# Side-chain substitutions in an antibody against a Rhodococcus (2Fe-2S)-binding protein

The target was a (2Fe-2S)-binding protein from Rhodococcus: MTKVTYHLPDGTSARIDVEPGETLMNAALRNNLPGIVAECGGSCACATCHVHLPKKYSYCFTPPTDEETDLIAYLDAADDESRLSCQLVVDDSDNEIHIRVADSR

The starting antibody Fv, numbered sequentially along each chain, with H: and L: distinguishing its heavy and light residues from the target's: VH: EVQLVESGGGLVQPGGSLRLSCAASGFTSSDIHVHWVRQAPGKGLEWVAYINTGMNKKYYADSVKGRFTISADTSKNTAYLQMNSLRAEDTAVYYCARNFYDDEDPLSTKVDFQYWGQGTLVTVSS VL: DIQMTQSPSSLSASVGDRVTITCRASQSIWKALAWYQQKPGKAPKLLIYSADTLQSGVPSRFSGSRSGTDFTLTISSLQPEDFATYYCQQDWKIPFTFGQGTKVEIK

Structure prediction before any mutation:
Amino acid sequence: MTKVTYHLPDGTSARIDVEPGETLMNAALRNNLPGIVAECGGSCACATCHVHLPKKYSYCFTPPTDEETDLIAYLDAADDESRLSCQLVVDDSDNEIHIRVADSR
Amino acid sequence: EVQLVESGGGLVQPGGSLRLSCAASGFTSSDIHVHWVRQAPGKGLEWVAYINTGMNKKYYADSVKGRFTISADTSKNTAYLQMNSLRAEDTAVYYCARNFYDDEDPLSTKVDFQYWGQGTLVTVSS
Amino acid sequence: DIQMTQSPSSLSASVGDRVTITCRASQSIWKALAWYQQKPGKAPKLLIYSADTLQSGVPSRFSGSRSGTDFTLTISSLQPEDFATYYCQQDWKIPFTFGQGTKVEIK
């Protein structure tokens, strides 16, 4: 069970227990978090699930695919911490991580 | 202040073993996250291995996978690199390296190697 | 693995010259690029991280820039203490890889 703290653009945060095999996008959606909108249903076809994953936590997840990298390239706010939360799948480790929900405007 | 100190280098024959240590001080977190980076004489830098005790993660370069084992003892703030089946191409100065981040800001990260030890020389020679 | 191709392998310049070193990544690494300075017998020293952010305590004559997968370290006015070997490094994906280095010699 991974404990994930989502830091929202308005400065508030929410801590969610994420099940093994669950994406960070789906966990945010089932908890009604603002700022993550799965307009494409999590198919990695749009960038509405954009988050910033601090590098110290990046090792908890597989690296981005070429498809994810290409989608992120269309984001004006993209940086070297940008990920799509629909691609961030937790394992069965007992981790605690913090992510920043992107300010998509 | 912040220090990283490597030890355990020396001369060893091919097929032999050595254990390197990286003792850390001056960091506020009890978790150990340390990289090993090596430099063969007259050559460039090569990343070797990484440990993060807080996330229970270990990673290795393909060139050392299966021969080297990274570990840590958080009670001693020390990381270790057990090097087995050593080859001549493993001859290098071995550095431990780490970024510094503000433990009070869990979003703060520097992914680059701000802190380096002095290096310890490993020579693998017949 | 992401290959980092650094050029030139060496250069000579005079004090006061503008020096430019380039590094190309074999695939997108965004801004996940660092520059290091290494003097003989010493550990590398971080100069620039995230492609263009100057590390604290590094002189402002050093700067970094990015254009796609091409990265540049610039020394605006070379000083005698800048004699060293310079490395780029990507930290986008494990294994983290370094360029082969650029040796800067002062005439």

None of these binders was made or tested, so every structure and binding effect described here is a computed prediction.

## Design 1: H:Y101F

H:Tyr101, in CDR-H3, rested against the target's Lys56. With H:Y101F, predicted affinity stayed about where it was. Phenylalanine kept the contact, and H:Thr109 gained one with Glu81. The ring apparently did the work without needing its hydroxyl. The starting design remained the best so far.

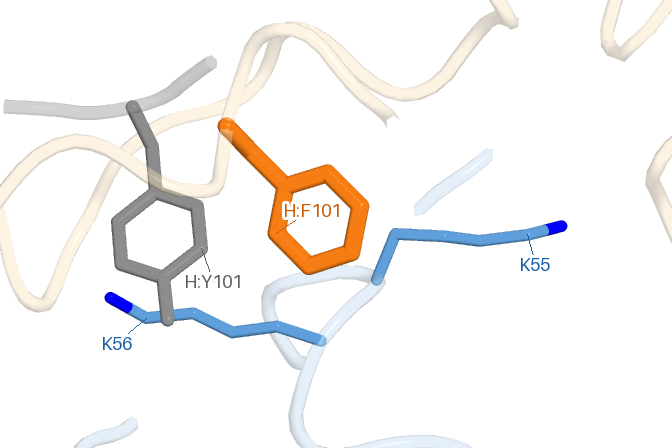
H:Y101F beside Lys55 and Lys56, with the old side chain gray, the new one orange and target residues blue. Only one of the repeated predictions is pictured each time, with dashes for its possible hydrogen bonds; the text counts only contacts that most of the models share.

## Design 2: H:P106S

H:Pro106 lay against His98, while its backbone hydrogen-bonded to Lys56 and Tyr57. According to the model, H:P106S likely diminished binding. No reliable pose emerged, and the substitution was dropped. Proline restricts the backbone, so serine may have loosened a useful bend in CDR-H3.

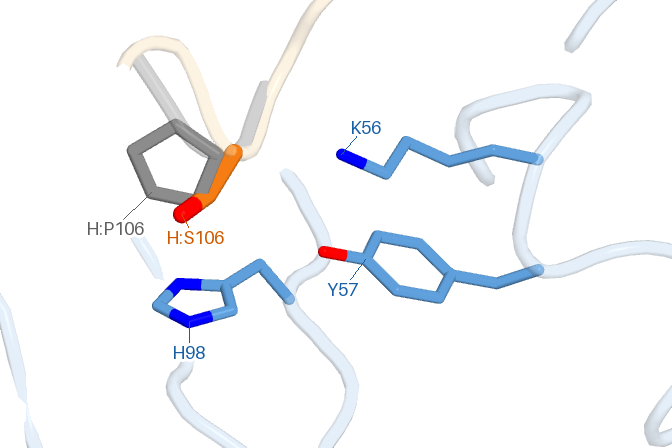
H:P106S with target residues Lys56, Tyr57 and His98.

## Design 3: H:N52R/H:Y101F/L:W92Y

H:Asn52 in CDR-H2 only grazed Lys56, H:Tyr101 leaned on the same lysine, and L:Trp92 in CDR-L3 touched Pro64 and Asp80. The combination was predicted to be an improvement, and it became the best design so far.

H:Arg52 hydrogen-bonded to the backbone of Lys56, and the backbones of H:Asp102 and H:Asp105 also bonded to that residue. H:Phe101 kept its contact, and H:Lys57 gained Cys60. L:Tyr92 retained Asp80 but gave up Pro64, and contacts with Ile99 and Pro63 disappeared elsewhere. Arginine's longer reach plausibly helped secure Lys56, although its effect could not be separated from the other changes.

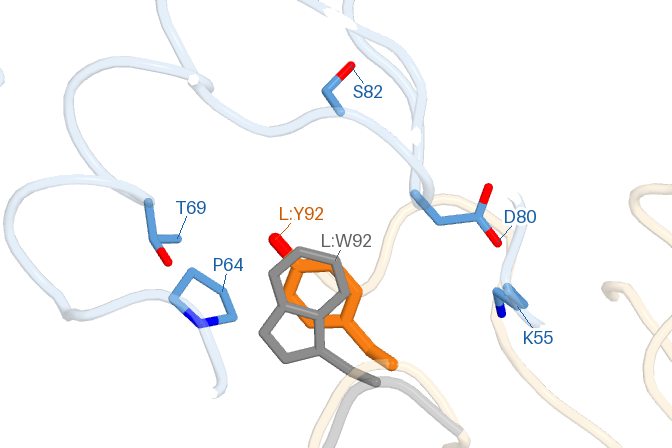
L:W92Y with target residues Lys55, Pro64, Thr69, Asp80 and Ser82.

## Design 4: H:G54L/H:F101R/L:Y92H

H:Gly54 sat just within reach of Asn95, H:Phe101 contacted Lys56, and L:Tyr92 met Asp80. The modelled variant bound far less tightly than the best design so far and was discarded.

Its pose was too uncertain to identify a cause. Leucine may have crowded a turn suited to glycine, arginine could have repelled Lys56, and histidine offered Asp80 a smaller ring.

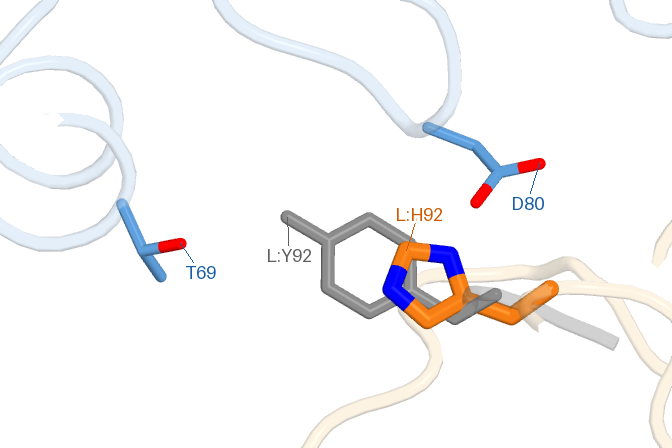
L:Y92H near the target's Thr69 and Asp80.

## Design 5: H:H35W/H:L107Y/H:S108A

H:His35 in CDR-H1 brushed the target's Tyr59. In CDR-H3, H:Leu107 nestled among the strand residues His7, His98 and Arg100, and H:Ser108 lightly touched Pro54 and Lys56. With these substitutions, computed affinity fell sharply, and none was kept.

The model gave no dependable arrangement. Either larger aromatic side chain might have overfilled its site, while alanine removed a potential hydrogen-bonding group.

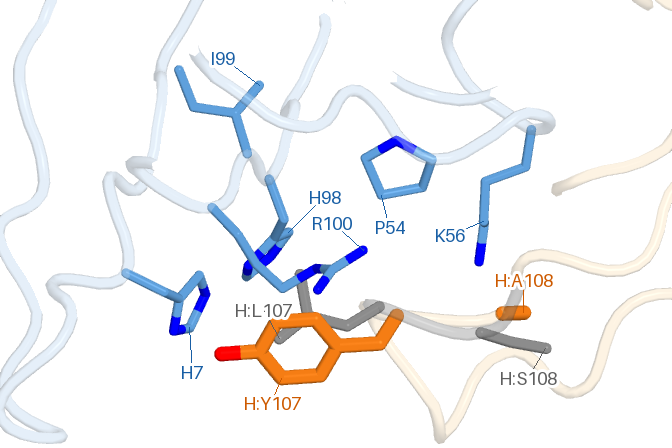
H:L107Y/H:S108A with target residues His7, Pro54, Lys56, His98, Ile99 and Arg100.

## Design 6: L:I29R

L:Ile29, in CDR-L1, made only marginal contact with Asp80. The prediction was that L:I29R likely weakened binding, so isoleucine stayed.

Arginine did form a salt bridge with Asp70, and L:Tyr92 gained packing and a hydrogen bond with Thr69. Those gains did not explain the result. Perhaps isoleucine had supported the loop from within, a role poorly suited to a charged side chain.

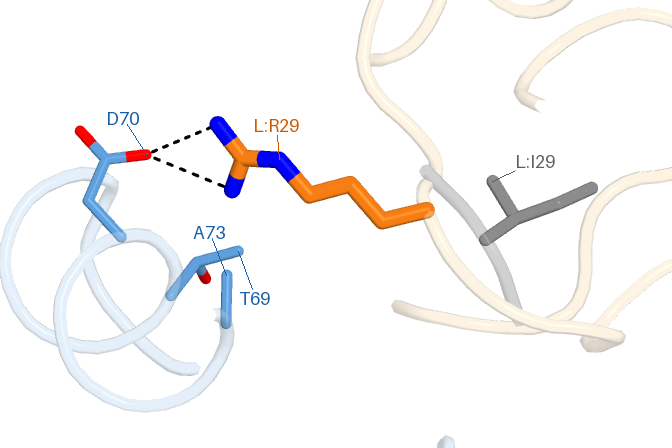
L:I29R alongside the target's Thr69, Asp70 and Ala73.

## Design 7: H:H35Y/L:F96W

Both original residues faced the target's Tyr59, H:His35 loosely and L:Phe96 closely. In the model, this pair was likely a wash, and it was not carried forward.

The larger rings met Tyr59 much as before. Elsewhere, H:Met55 lost Tyr57, H:Lys57 lost Tyr59 and H:Val111 lost Lys55. Extra bulk seemed to add nothing around this tyrosine.

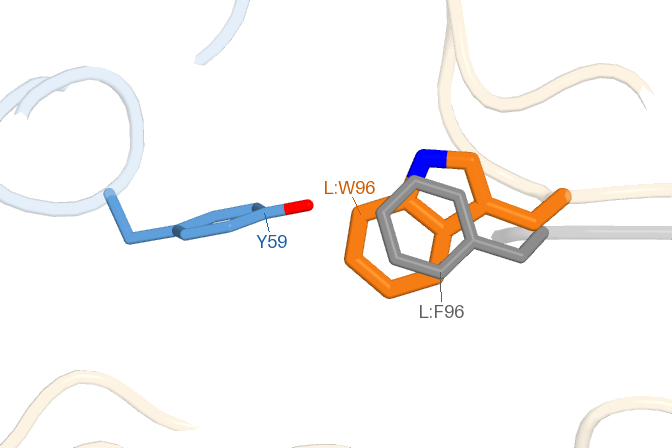
L:F96W next to the target's Tyr59.

## Design 8: H:M55F

H:Met55, in CDR-H2, lay across Tyr57 and Cys60. The H:M55F variant was predicted to bind more tightly than the best design so far and took its place.

Phenylalanine kept Cys60 and exchanged Tyr57 for Asn95 and Ile97. The neighbouring H:Gly54 backbone bonded to Asn95, while H:Tyr59 reached Pro63 and hydrogen-bonded to the backbone of Phe61. Some contacts with the target's Tyr59 were lost, as was the bond from H:Pro106 to Tyr57. A rigid, hydrophobic ring probably filled this patch between helix and strand better than flexible methionine.

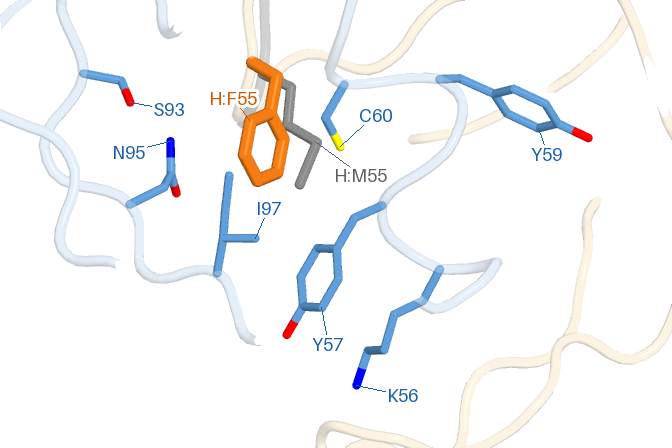
H:M55F among target residues including Tyr57, Cys60, Asn95 and Ile97.

## Design 9: H:D102S

H:Asp102 hydrogen-bonded to Lys56 through its backbone. With H:D102S, expected affinity was essentially unchanged. Serine made the same bond, and L:Ile94 regained contact with Tyr59. Because the interaction used the main chain, the acidic group was apparently dispensable. The substitution was not retained.

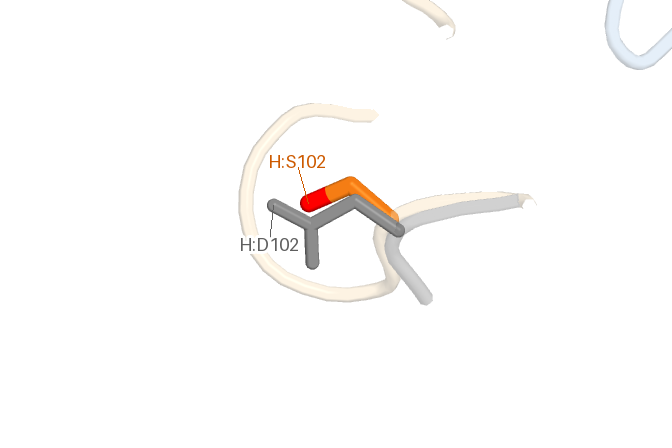
H:D102S, with no target residue near enough to be drawn.

## Design 10: H:H35Y/H:Y50F/H:K110R

H:His35 skimmed the target's Tyr59, H:Tyr50 pressed against it, and H:Lys110 hydrogen-bonded to it while also touching the like-charged Lys55. From what the model said, these substitutions likely diminished binding, and they were set aside.

H:Tyr35 and H:Phe50 behaved like their predecessors, but H:Arg110 found no lasting contact. The recently gained interactions of H:Gly54 and H:Tyr59 also vanished, despite gains at Tyr57, Tyr59 and Pro64. Losing the lysine's hydrogen bond may have mattered, though that change was never isolated.

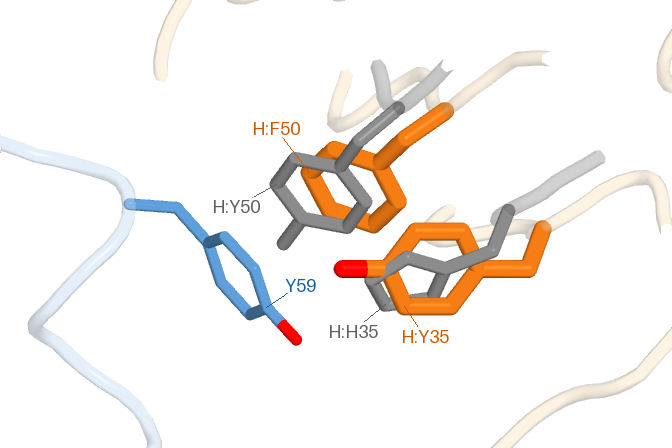
H:H35Y/H:Y50F around the target's Tyr59.

## Design 11: L:F96P

L:Phe96, in CDR-L3, set its ring against the target's Tyr59. L:F96P was likely an improvement, by the model's estimate, and was carried forward.

Proline itself hardly reached the tyrosine, but H:His35 now packed against it and L:Asp91 hydrogen-bonded to it, giving up a salt bridge with Lys55. L:Ile94 also gained Pro63. The smaller, more constrained residue may have let its neighbours close around Tyr59 in a way that neither phenylalanine nor tryptophan allowed.

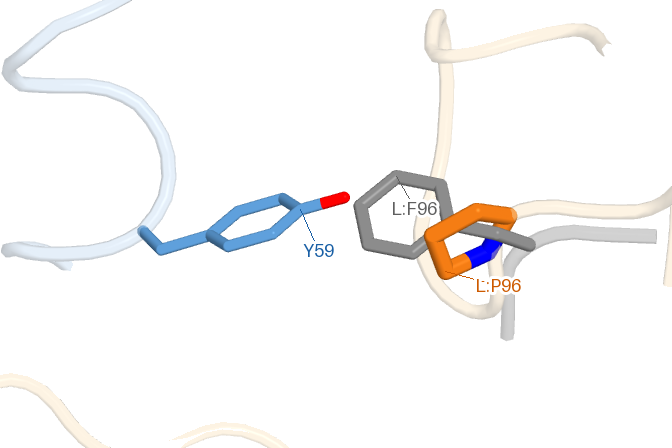
L:F96P beside the target's Tyr59.

## Design 12: L:A32S

L:Ala32, in CDR-L1, sat against Asp80. The modelled L:A32S variant bound about as tightly as the best design so far, which stayed unchanged.

Serine kept that contact and added hydrogen bonds to Lys55 and Asp80. Polar groups must shed water to bond with each other, and that cost may have cancelled the benefit.

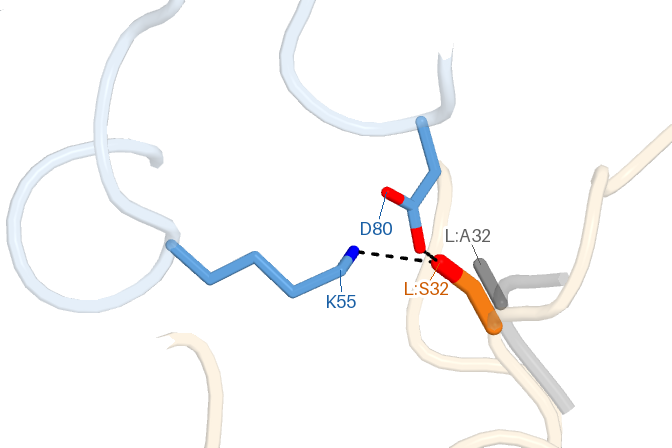
L:A32S with the target's Lys55 and Asp80.

## Design 13: H:N99P/L:A32S

H:Asn99, at the base of CDR-H3, had no consistent contact with the target, while L:Ala32 touched Asp80. With both substitutions, predicted affinity rose, making this the best design so far.

L:Ser32 again bonded to Lys55 and Asp80. H:Pro99 made no regular contact either, but H:Ser108 gained a hydrogen bond to Lys56 and L:Asp91 settled against Tyr59. Since L:A32S alone had been neutral, proline appeared to make the difference, independently or together with serine, perhaps by holding CDR-H3 in a favourable shape.

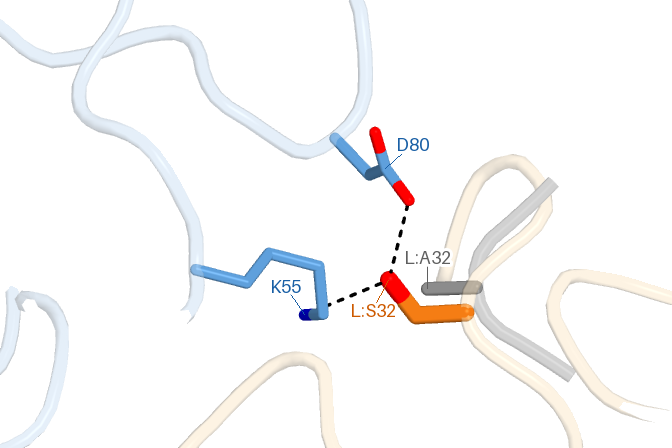
The L:A32S substitution of this pair, near the target's Lys55 and Asp80.

## Design 14: H:T109R/H:Q114V

H:Thr109 had glancing contacts with Lys55 and Glu81, and H:Gln114 had no persistent target partner. The model suggested that this pair likely had no effect on binding, and it was left out.

H:Arg109 formed a salt bridge with Asp80 but also lay against positively charged Lys55, so attraction and repulsion may have balanced. H:Val114 remained uninvolved.

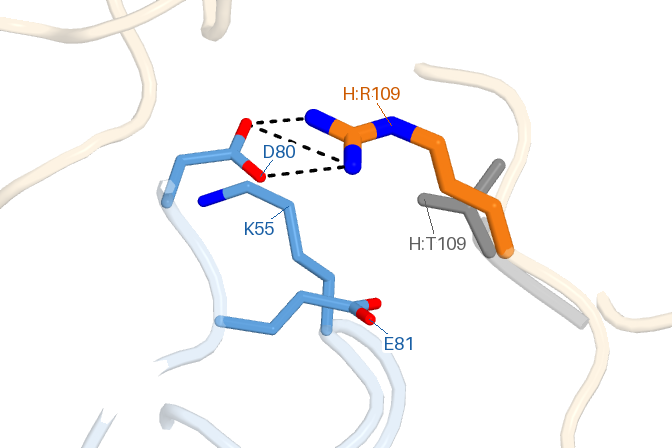
H:T109R with target residues Lys55, Asp80 and Glu81.

## Design 15: H:D105L

H:Asp105, in CDR-H3, used its backbone to hydrogen-bond to Lys56. H:D105L was predicted to be a setback and was rejected.

Leucine scarcely met Lys56, and H:Ser108 lost its bond to that lysine too. Although the original contact ran through the backbone, aspartate may have supported the loop's shape or complemented the nearby positive charge.

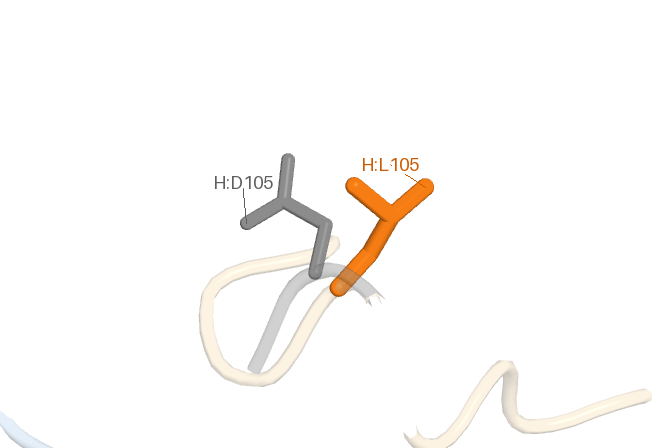
H:D105L, with no target residue close enough to appear.

## Design 16: H:Y50R/H:R52K/H:Y59W

In CDR-H2, H:Tyr50 contacted the target's Tyr59, while H:Arg52 touched Cys60 and bonded to the Lys56 backbone. H:Tyr59 rested on the target's Tyr59 and Pro63 and bonded to the backbones of Tyr59 and Phe61. The variant was computed to bind far less tightly than the best design so far and was dropped.

H:Arg50 still met Tyr59, but H:Lys52 disengaged, and H:Trp59 lost Phe61 and Pro63. The salt bridge from H:Lys57 to the target's Asp91 also disappeared, along with contacts from H:Ser108 and H:Lys110, despite scattered gains elsewhere. Lysine and tryptophan probably could not reproduce the original bonding geometry, though no single substitution could be blamed.

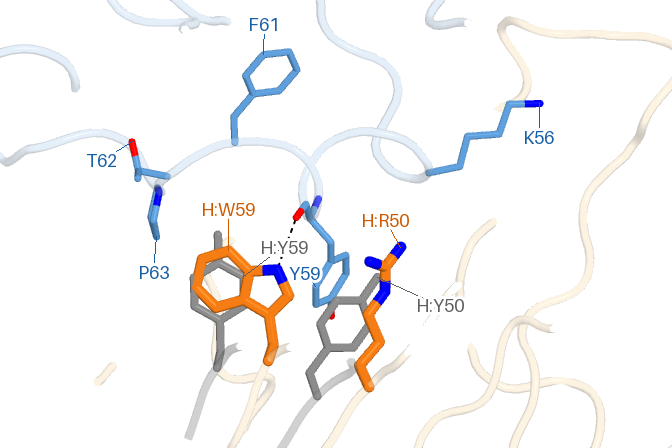
H:Y50R/H:Y59W with target residues Lys56, Tyr59, Phe61, Thr62 and Pro63.

## Design 17: L:I94L

L:Ile94, in CDR-L3, spanned the target's Tyr59 and Pro63. With L:I94L, modelled affinity fell, so isoleucine was retained.

Leucine held only Tyr59. Hydrogen bonds from L:Asp91 to Tyr59 and H:Ser108 to Lys56 were lost, as was the contact between H:Lys110 and Lys55, although H:Thr109 and H:Val111 gained contacts. The two side chains are the same size, so the position of the branch probably determined the fit.

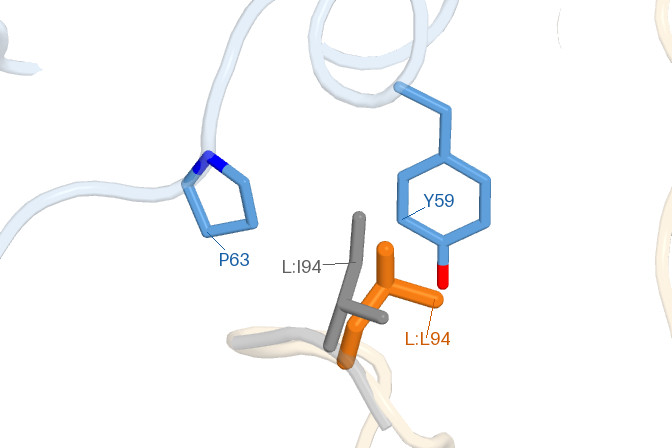
L:I94L beside the target's Tyr59 and Pro63.

## The resulting antibody

Design 13 was the best overall, with predicted binding far stronger than that of the starting antibody. It carried H:N52R/H:M55F/H:N99P/H:Y101F and L:A32S/L:W92Y/L:F96P, and its interface was modelled with confidence.

Its sequence was: VH: EVQLVESGGGLVQPGGSLRLSCAASGFTSSDIHVHWVRQAPGKGLEWVAYIRTGFNKKYYADSVKGRFTISADTSKNTAYLQMNSLRAEDTAVYYCARPFFDDEDPLSTKVDFQYWGQGTLVTVSS VL: DIQMTQSPSSLSASVGDRVTITCRASQSIWKSLAWYQQKPGKAPKLLIYSADTLQSGVPSRFSGSRSGTDFTLTISSLQPEDFATYYCQQDYKIPPTFGQGTKVEIK

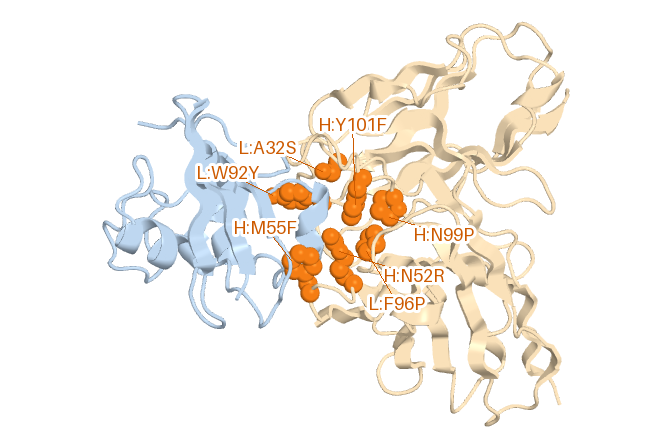
The final complex, with the target pale blue, the binder pale orange and side chains that differ from the start as orange spheres.

## What this target wants from a binder

The predictions favoured a close fit around the target's Tyr59, supplied by the rings of H:His35, H:Tyr50 and H:Tyr59, branched L:Ile94 and a hydrogen bond from L:Asp91. Compact proline at L:96 suited this arrangement better than a large aromatic.

Around Lys56, they favoured a ring at H:101 and hydrogen bonds from H:Arg52, H:Ser108 and the CDR-H3 backbone. Aspartate was preferred to leucine at H:105, whereas H:102 tolerated serine. Prolines at H:99 and H:106 probably shaped the loop, which placed H:Leu107 against His7, His98 and Arg100.

The patch at Cys60, Asn95 and Ile97 was best served by phenylalanine at H:55, with H:Gly54 beside it and H:Lys57 pairing with the target's Asp91. The light chain covered Asp80 with aromatic L:Trp30 and L:Tyr92 and small, polar L:Ser32.

The predictions argued against replacing L:Ile29 with arginine or L:Ile94 with leucine. Less certainly, because the changes came in groups, they discouraged bulk at H:54 and H:107, arginine at H:101 or H:110, and disruption of the CDR-H2 hydrogen bonds. An added salt bridge or hydrogen bond was not enough by itself to improve predicted binding, and the favoured designs were those in which other residues gained contacts as well.